Designing a minibinder against a Bacteroidales TPR protein

The target was a TPR (tetratricopeptide repeat) end-of-group domain-containing protein from Bacteroidales, possibly just one domain of it.

Target sequence: MATKYKPDDYESYNNWGSALCELAQRSSREKAEVVFREAIDKFHKAIEYGGRSYNLACLHAIRNEKGESLKYLDRSLSGREVTVEFVEQDKDWRGLS

The binder was a helical minibinder of 89 residues.

Starting sequence: SELLERLSRRAEEIAEQIQEFRRRAKTEKEREKGEMIWKRLQEIRAEMAKAKSLEELRDVERKIHKAMLFLEAAMYAQAEREAEEAAAS

Modelled complex:
């Protein structure tokens, strides 16, 4: 049985947020800030509709925002959205001290 | 080797912090996280004991770093729960 939220609802927001995150990483510093904020909004929408927290954790890790990144990483691991092995392989965490 | 000694000391420090986290655990989720991270660290220590090259020690170093991040994430959530309980009392 699916959850009470349809997969398409949060998947669309996740895909949108991911595309914005990629765009931000290729953008000038000033534009990147605006685009990252938009990506954050989309990832929060995904979570609101029953989606995963992992992408938001990754976004904050890329931005070197340790407190926020670890907050959402913990939610993701606790909810079994990803395994520790998956996170170990993910390059988004390499820059976080 | 110097890298091996540094990694061994770091792993021991993380192990001590994991046990402190587990001692303070009050929820099933916290106990599960402590067990998961502890088990992963013991696996990494076993890899470290078998490492024969600088390349293998660098792999161990990356895994120890991730174990530290997993622990810090769990500790952050535990601190939030403790603060919420203090505010509610």
């Amino acid at each position: 049985m699916a959850t009470k939220y349809k997969p398409d609802d949060y998947e669309s927001y996740n895909n949108w947020g991911s595309a914005l995150c990629e765009l931000a990483q290729r953008s000038s510093r000033e534009k990147a800030e605006v685009v990252f904020r938009e990506a954050i909004d989309k990832f929060h929408k995904a979570i609101e509709y029953g989606g995963r927290s992992y992408n938001l954790a990754c976004l904050h890790a890329i931005r070197n925002e340790k407190g926020e990144s670890l907050k959402y990483l913990d939610r993701s691991l606790s909810g079994r959205e990803v395994t520790v092995e998956f996170v170990e392989q993910d390059k988004d965490w390499r820059g976080l001290s | 080797s110097e890298l091996l000694e540094r990694l061994s000391r770091r792993a021991e420090e993380i192990a001590e912090q994991i046990q402190e986290f587990r001692r303070r655990a009050k929820t099933e989720k916290e106990r599960e996280k402590g067990e998961m991270i502890w088990k992963r660290l013991q696996e990494i220590r076993a890899e470290m004991a078998k490492a024969k090259s600088l390349e293998e020690l660098r792999d161990v170093e990356r895994k120890i770093h991730k174990a530290m991040l997993f622990l810090e994430a769990a500790m952050y959530a535990q601190a939030e729960r403790e603060a919420e309980e203090a505010a509610a009392s």

The target's site was mostly helical and ran from Lys66 to Ser97, mixing nonpolar residues such as Leu70, Leu77, Val84 and Trp93 with charged ones such as Asp74, Glu85 and Glu88. All structures and binding effects here were computed, not measured, and may be mistaken. Every swap was made in the binder, and each trial was built on and compared with the best design so far, the current lead.

Trial 1, Y76M, gave a large predicted gain. The starting design had no reliable placement on the target, whereas Met76, in the binder's third helix, now rested against the target's Gly67 and Leu70. Glycine leaves a shallow hollow on a helix, which flexible, nonpolar methionine may have fitted better than a rigid tyrosine ring. This variant became the current lead.

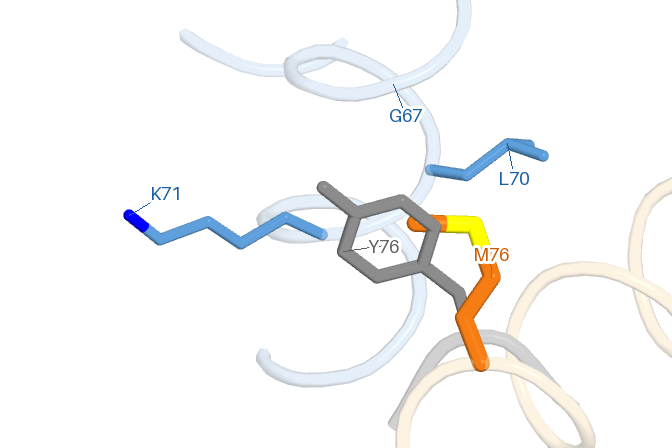
Y76M near the target's Gly67, Leu70 and Lys71, with the old side chain gray, the new one orange and target residues blue. Throughout, dashed lines are the polar contacts of just the one model drawn; the description keeps to bonds found in a majority of the models.

Trial 2 combined K29E, R58K, H65E and M76Y, and was predicted to bind much more weakly. In the binder's second helix, Glu29 gained a hydrogen bond to the target's Ser78 but brought negative charge close to Asp74. Binder position 65 lost its hydrogen bond to the target's Leu96 backbone and its packing on Ser97. Tyr76 lay against the target's Lys71 instead of Gly67 and Leu70, while position 58 stayed out of contact. Any of the first three changes in contact could have contributed.

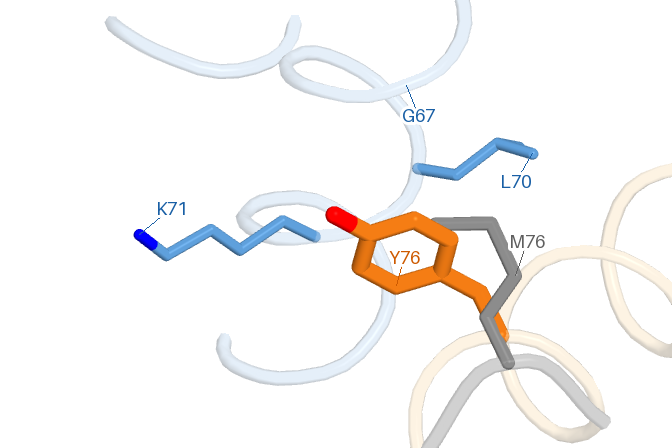
M76Y beside the target's Gly67, Leu70 and Lys71.

In trial 3, E16A left predicted binding essentially unchanged. Neither side chain, in the binder's first helix, made lasting contact with the target.

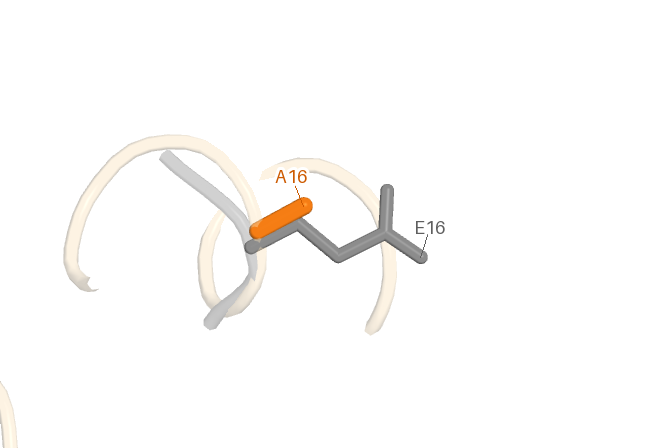
E16A, with no target residue near enough to draw.

The swaps of trial 4, E32S, R62P, H65E and E72M, brought a large predicted loss. The binder could no longer be placed with confidence. The swaps removed salt bridges from Glu32 to the target's Arg80 and from Glu72 to the target's Lys66, and again replaced His65. Proline, lacking a backbone NH, may also have disrupted the third helix.

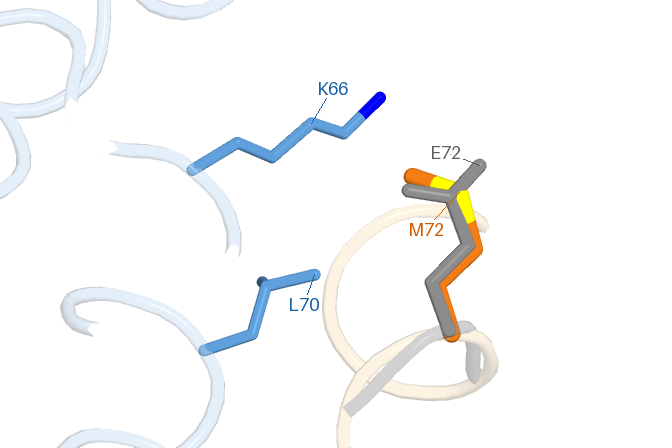
E72M with the target's Lys66 and Leu70.

Trial 5 paired H65N with K66I and was predicted to stabilize the complex greatly. Asn65 kept the contact with the target's Ser97, though not the hydrogen bond to Leu96. The binder's Lys66 had lain against the target's Glu88 and Trp93; Ile66 met Val87 and Glu88, and the binder's Leu69 now reached Ser97 too. A branched, nonpolar side chain plausibly suited Val87 better than lysine did, but neither swap was tested alone. Both joined Met76 in the current lead.

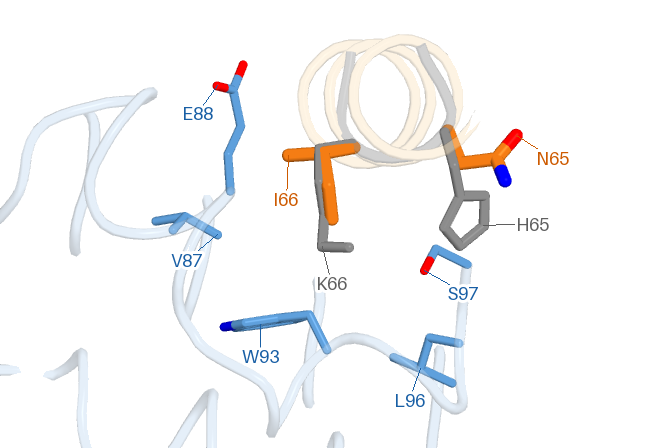
H65N and K66I near the target's Val87, Glu88, Trp93, Leu96 and Ser97.

Trial 6 made the single swap A73L, and the predicted loss was large. The binder's Ala73 had sat against the target's Leu70 and Asp74, and with leucine there no dependable binding position emerged. The likely reason was room: where helices approach closely, a methyl group fits but a larger side chain forces them apart.

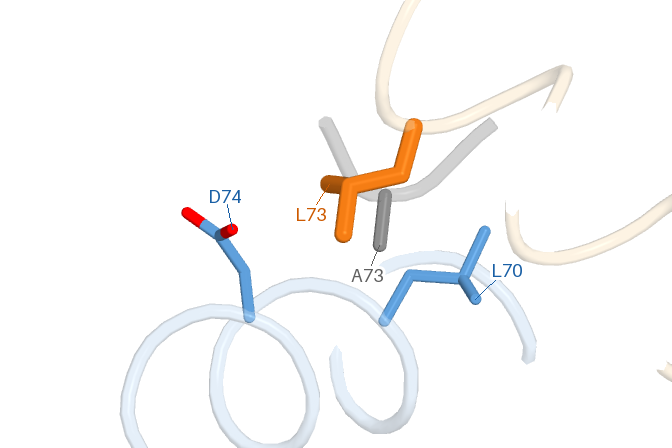
A73L against the target's Leu70 and Asp74.

With E72R and A73L together, trial 7 was predicted to destabilize the complex severely. Its placement was again uncertain. Arginine replaced the salt-bridge partner of the target's Lys66 with a like charge, but A73L had been damaging enough alone to obscure any added cost.

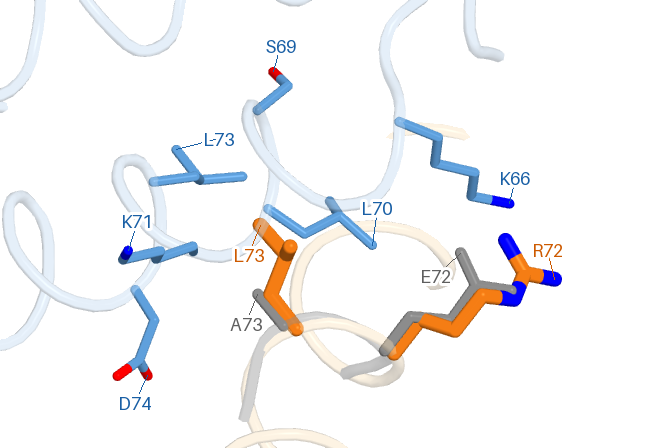
E72R and A73L laid onto the earlier design's pose, near the target's Lys66, Leu70, Leu73 and Asp74.

Trial 8, L69F with A74S, was predicted to bind far more weakly. The binder's Leu69 had nestled against the target's Leu70, Leu96 and Ser97; phenylalanine kept both leucines and traded Ser97 for Lys66 and Trp93. Binder position 74 only grazed the target's Asp74, before and after. Elsewhere, the binder's Met36 and Arg40 lost the target's Val84, and Arg62 lost a hydrogen bond to the Glu88 backbone. The larger ring may have shifted the binder, gaining local contacts at the expense of distant ones.

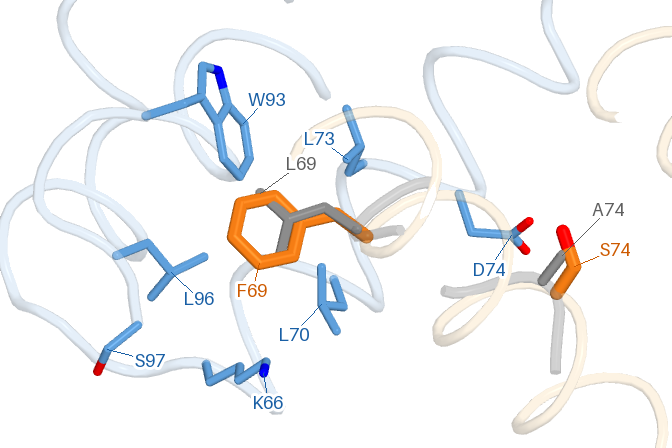
L69F and A74S among target residues including Lys66, Leu70, Asp74, Trp93 and Leu96.

E43I, in trial 9, made no real difference to predicted binding. It removed a negative charge from the binder's second helix near the target's Glu85, and the binder's Ile66 picked up the target's Trp93. Ile43 itself found no partner, and the repulsion it relieved was probably mild.

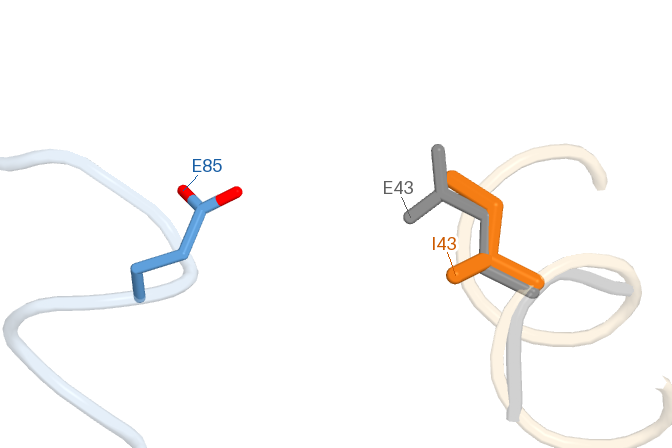
E43I near the target's Glu85.

Trial 10 introduced Q17M, with a neutral predicted effect. This first-helix position stayed clear of the target, and the binder's Arg40 lost its packing on the target's Glu85 at no evident cost.

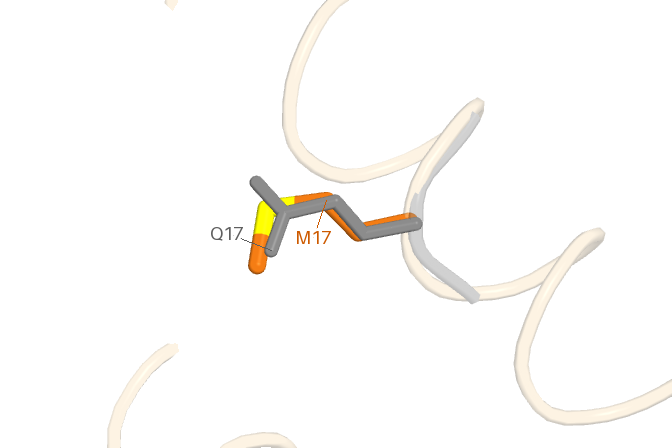
Q17M, with no target residue within drawing range.

Predicted binding after R58K, in trial 11, was much as before. Neither positive side chain held on to the target, although the binder's Lys29 gained a hydrogen bond to the target's Ser78 backbone. This suggested that R58K had mattered little in trial 2.

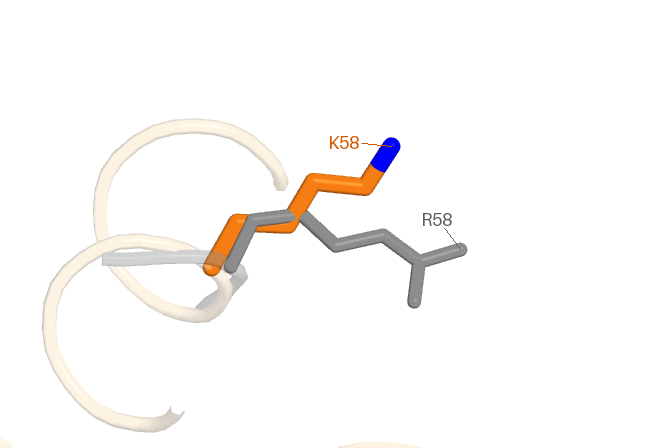
R58K, with no target residue close enough to show.

Trial 12 brought together K33H, K63N, A74Y and M76Q, for a large predicted loss. No trustworthy arrangement of the complex remained. The binder's Lys33 had formed a salt bridge with the target's Asp74, Lys63 had leaned on Glu88, and Met76 had covered Leu70 and Lys71. Losing those positive charges, making position 76 polar or crowding position 74 could each have hurt.

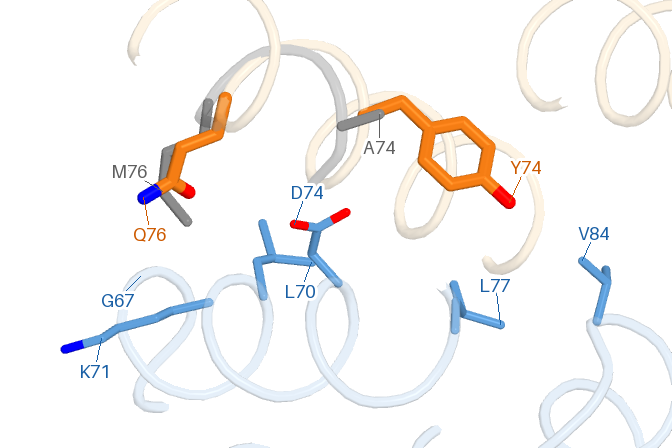
M76Q and A74Y near the target's Gly67, Leu70, Lys71, Asp74, Leu77 and Val84.

In trial 13, A77R produced no appreciable predicted change. Arginine lay against the target's Asp74, which alanine had only brushed, but formed no salt bridge. The binder's Lys29 and Lys33 gained hydrogen bonds to the target's Ser78, and Ile66 reached Trp93. The contacts did not explain why these additions brought no benefit.

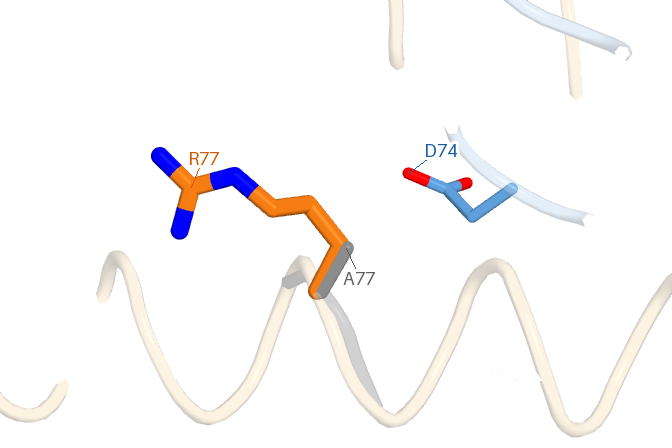
A77R beside the target's Asp74.

Trial 14, K29T, was predicted to bind about as well as the current lead. Both side chains only skimmed the target's Ser78, to which the binder's Lys33 gained a hydrogen bond. Position 29 apparently did not need its positive charge.

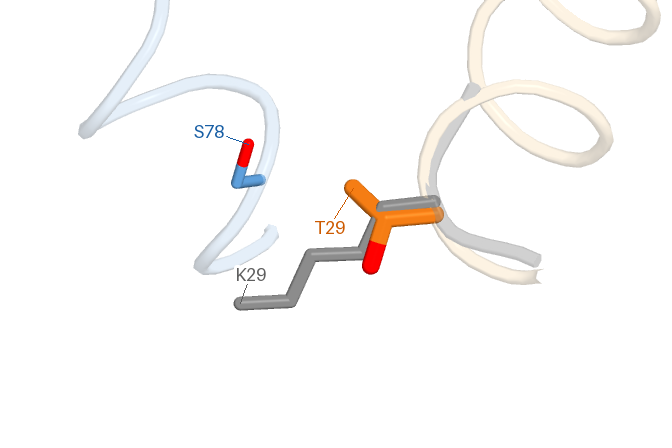
K29T next to the target's Ser78.

F70T and A73L, in trial 15, were predicted to destabilize the complex greatly. The binder had no convincing placement. Its Phe70 had spanned the target's Leu73, Leu77, Val84 and Val87, a nonpolar patch that threonine's hydroxyl might suit poorly. With A73L present again, however, threonine could not be judged separately.

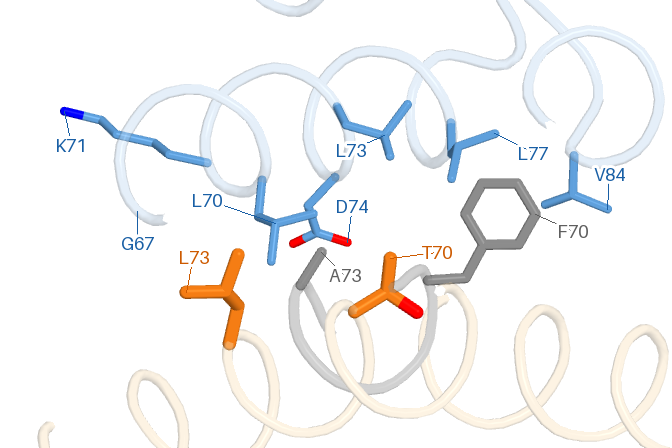
F70T and A73L near target residues including Leu70, Leu73, Asp74, Leu77 and Val84.

Trial 16 combined E32H, I66Y, E72L and A74R, and gave a steep predicted loss. The binder's position became uncertain. Its salt bridges to the target's Arg80 and Lys66 were both removed, as in trial 4, while bulkier residues replaced Ile66 by the target's Val87 and Ala74 by Asp74. Lost charge pairing and crowding were both plausible causes.

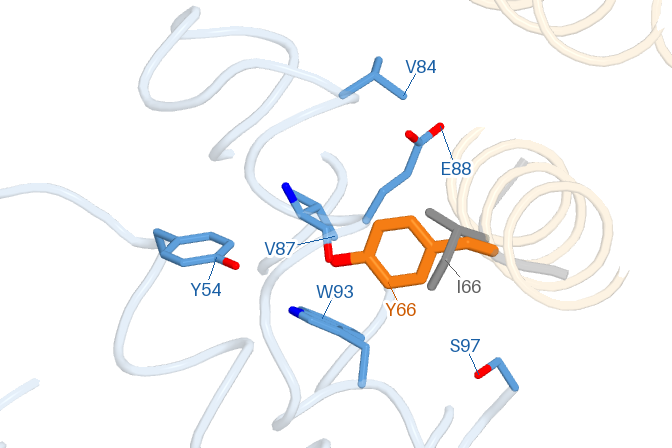
I66Y laid onto the earlier design's pose, near the target's Val84, Val87, Glu88 and Trp93.

For E16K, N65Y, I66K and M76Y in trial 17, predicted binding was far weaker. The model could not settle on a placement. Two earlier substitutions were reversed, removing isoleucine from the target's Val87 and methionine from Leu70, and a large ring replaced the binder's Asn65 beside Ser97. Position 16, away from the interface, seemed the least likely cause.

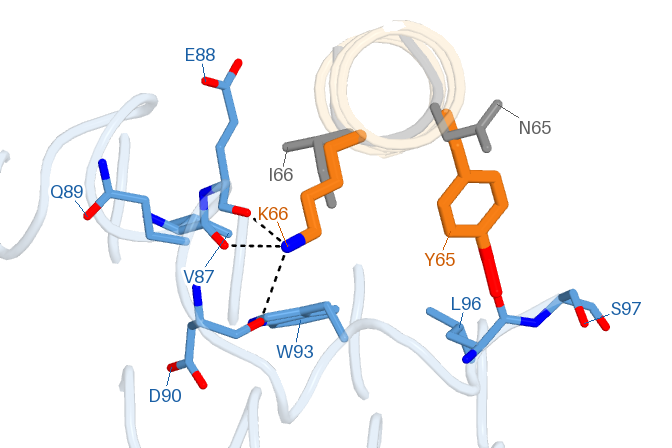
N65Y and I66K near the target's Val87, Glu88, Trp93, Leu96 and Ser97.

Trial 18 tried A73R with A74N, and the result was a large predicted loss. No reliable complex was found. Arginine might in principle have paired with the target's Asp74, but the outcome fitted the idea that binder position 73 lacked room for a long side chain, charged or not. Asn74 may also have contributed.

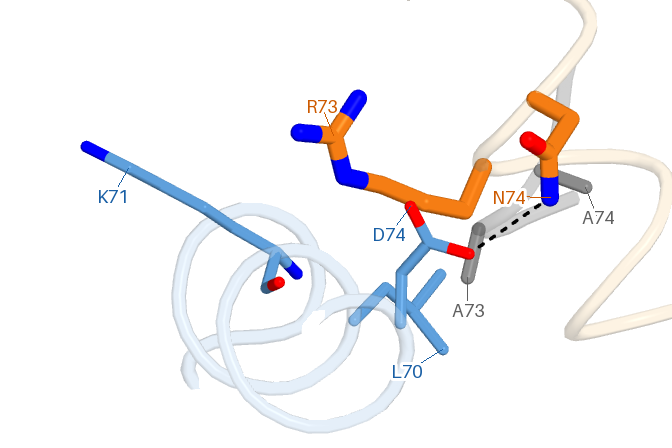
A73R and A74N by the target's Leu70, Lys71 and Asp74.

Trial 19 made E43Q, K52R, R62T and F70V, and was predicted to bind more tightly. The binder's Val70 kept the target's Leu77 and Val84 while giving up Leu73 and Val87. Thr62 removed a positive charge from beside the target's Arg94, at the price of the hydrogen bond to the Glu88 backbone. Gln43 removed the like charge near Glu85, and Arg52, in a binder loop, made no contact. The binder's Met76 moved from the target's Lys71 back to Gly67, and Glu32 lost its salt bridge to Arg80. Less repulsion or a closer fit around valine may have helped, though trial 9 suggested that neutralizing position 43 was insufficient alone. All four swaps were kept.

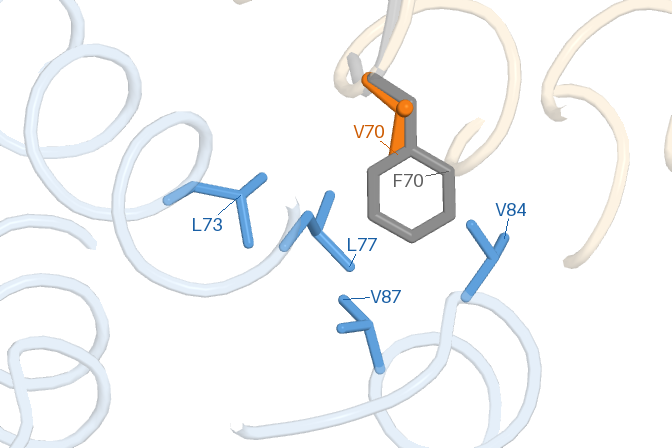
F70V facing the target's Leu73, Leu77, Val84 and Val87.

That design was the best overall, carrying E43Q, K52R, R62T, H65N, K66I, F70V and Y76M. It had a confidently modelled interface and a large predicted gain over the start.

Final sequence: SELLERLSRRAEEIAEQIQEFRRRAKTEKEREKGEMIWKRLQQIRAEMAKARSLEELRDVETKINIAMLVLEAAMMAQAEREAEEAAAS

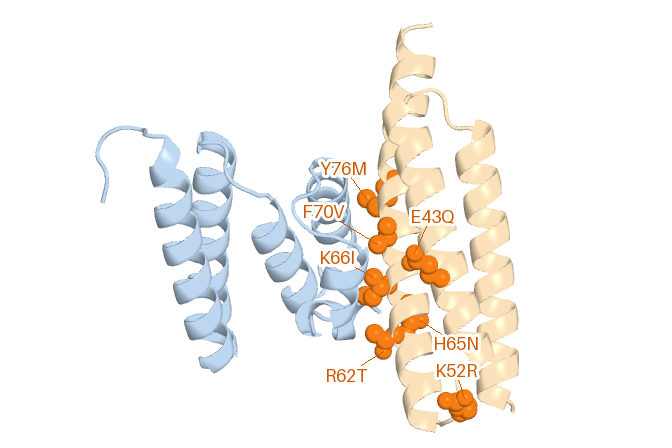
The final complex, with the target pale blue, the binder pale orange and side chains that differ from the start as orange spheres.

For this target, the predictions favored a nonpolar stripe along the binder's third helix: Ile66 on the target's Val87, Glu88 and Trp93, Leu69 on Leu70, Leu96 and Ser97, Val70 on Leu77 and Val84, a small Ala73 on Leu70 and Asp74, and flexible Met76 on Gly67 and Leu70. The binder's Met36 added cover on Val84, and Asn65 and Lys63 lined the edge. Complementary charges framed the stripe, with the binder's Lys33 paired to the target's Asp74, Arg40 to Glu85 and Glu88, and Glu72 to Lys66. The clearest things to avoid were a larger side chain at binder position 73 and tyrosine at 76. Rings at 66 or 69, glutamate at 65 and removal of Glu72 were also disfavored, though only in combination with other swaps.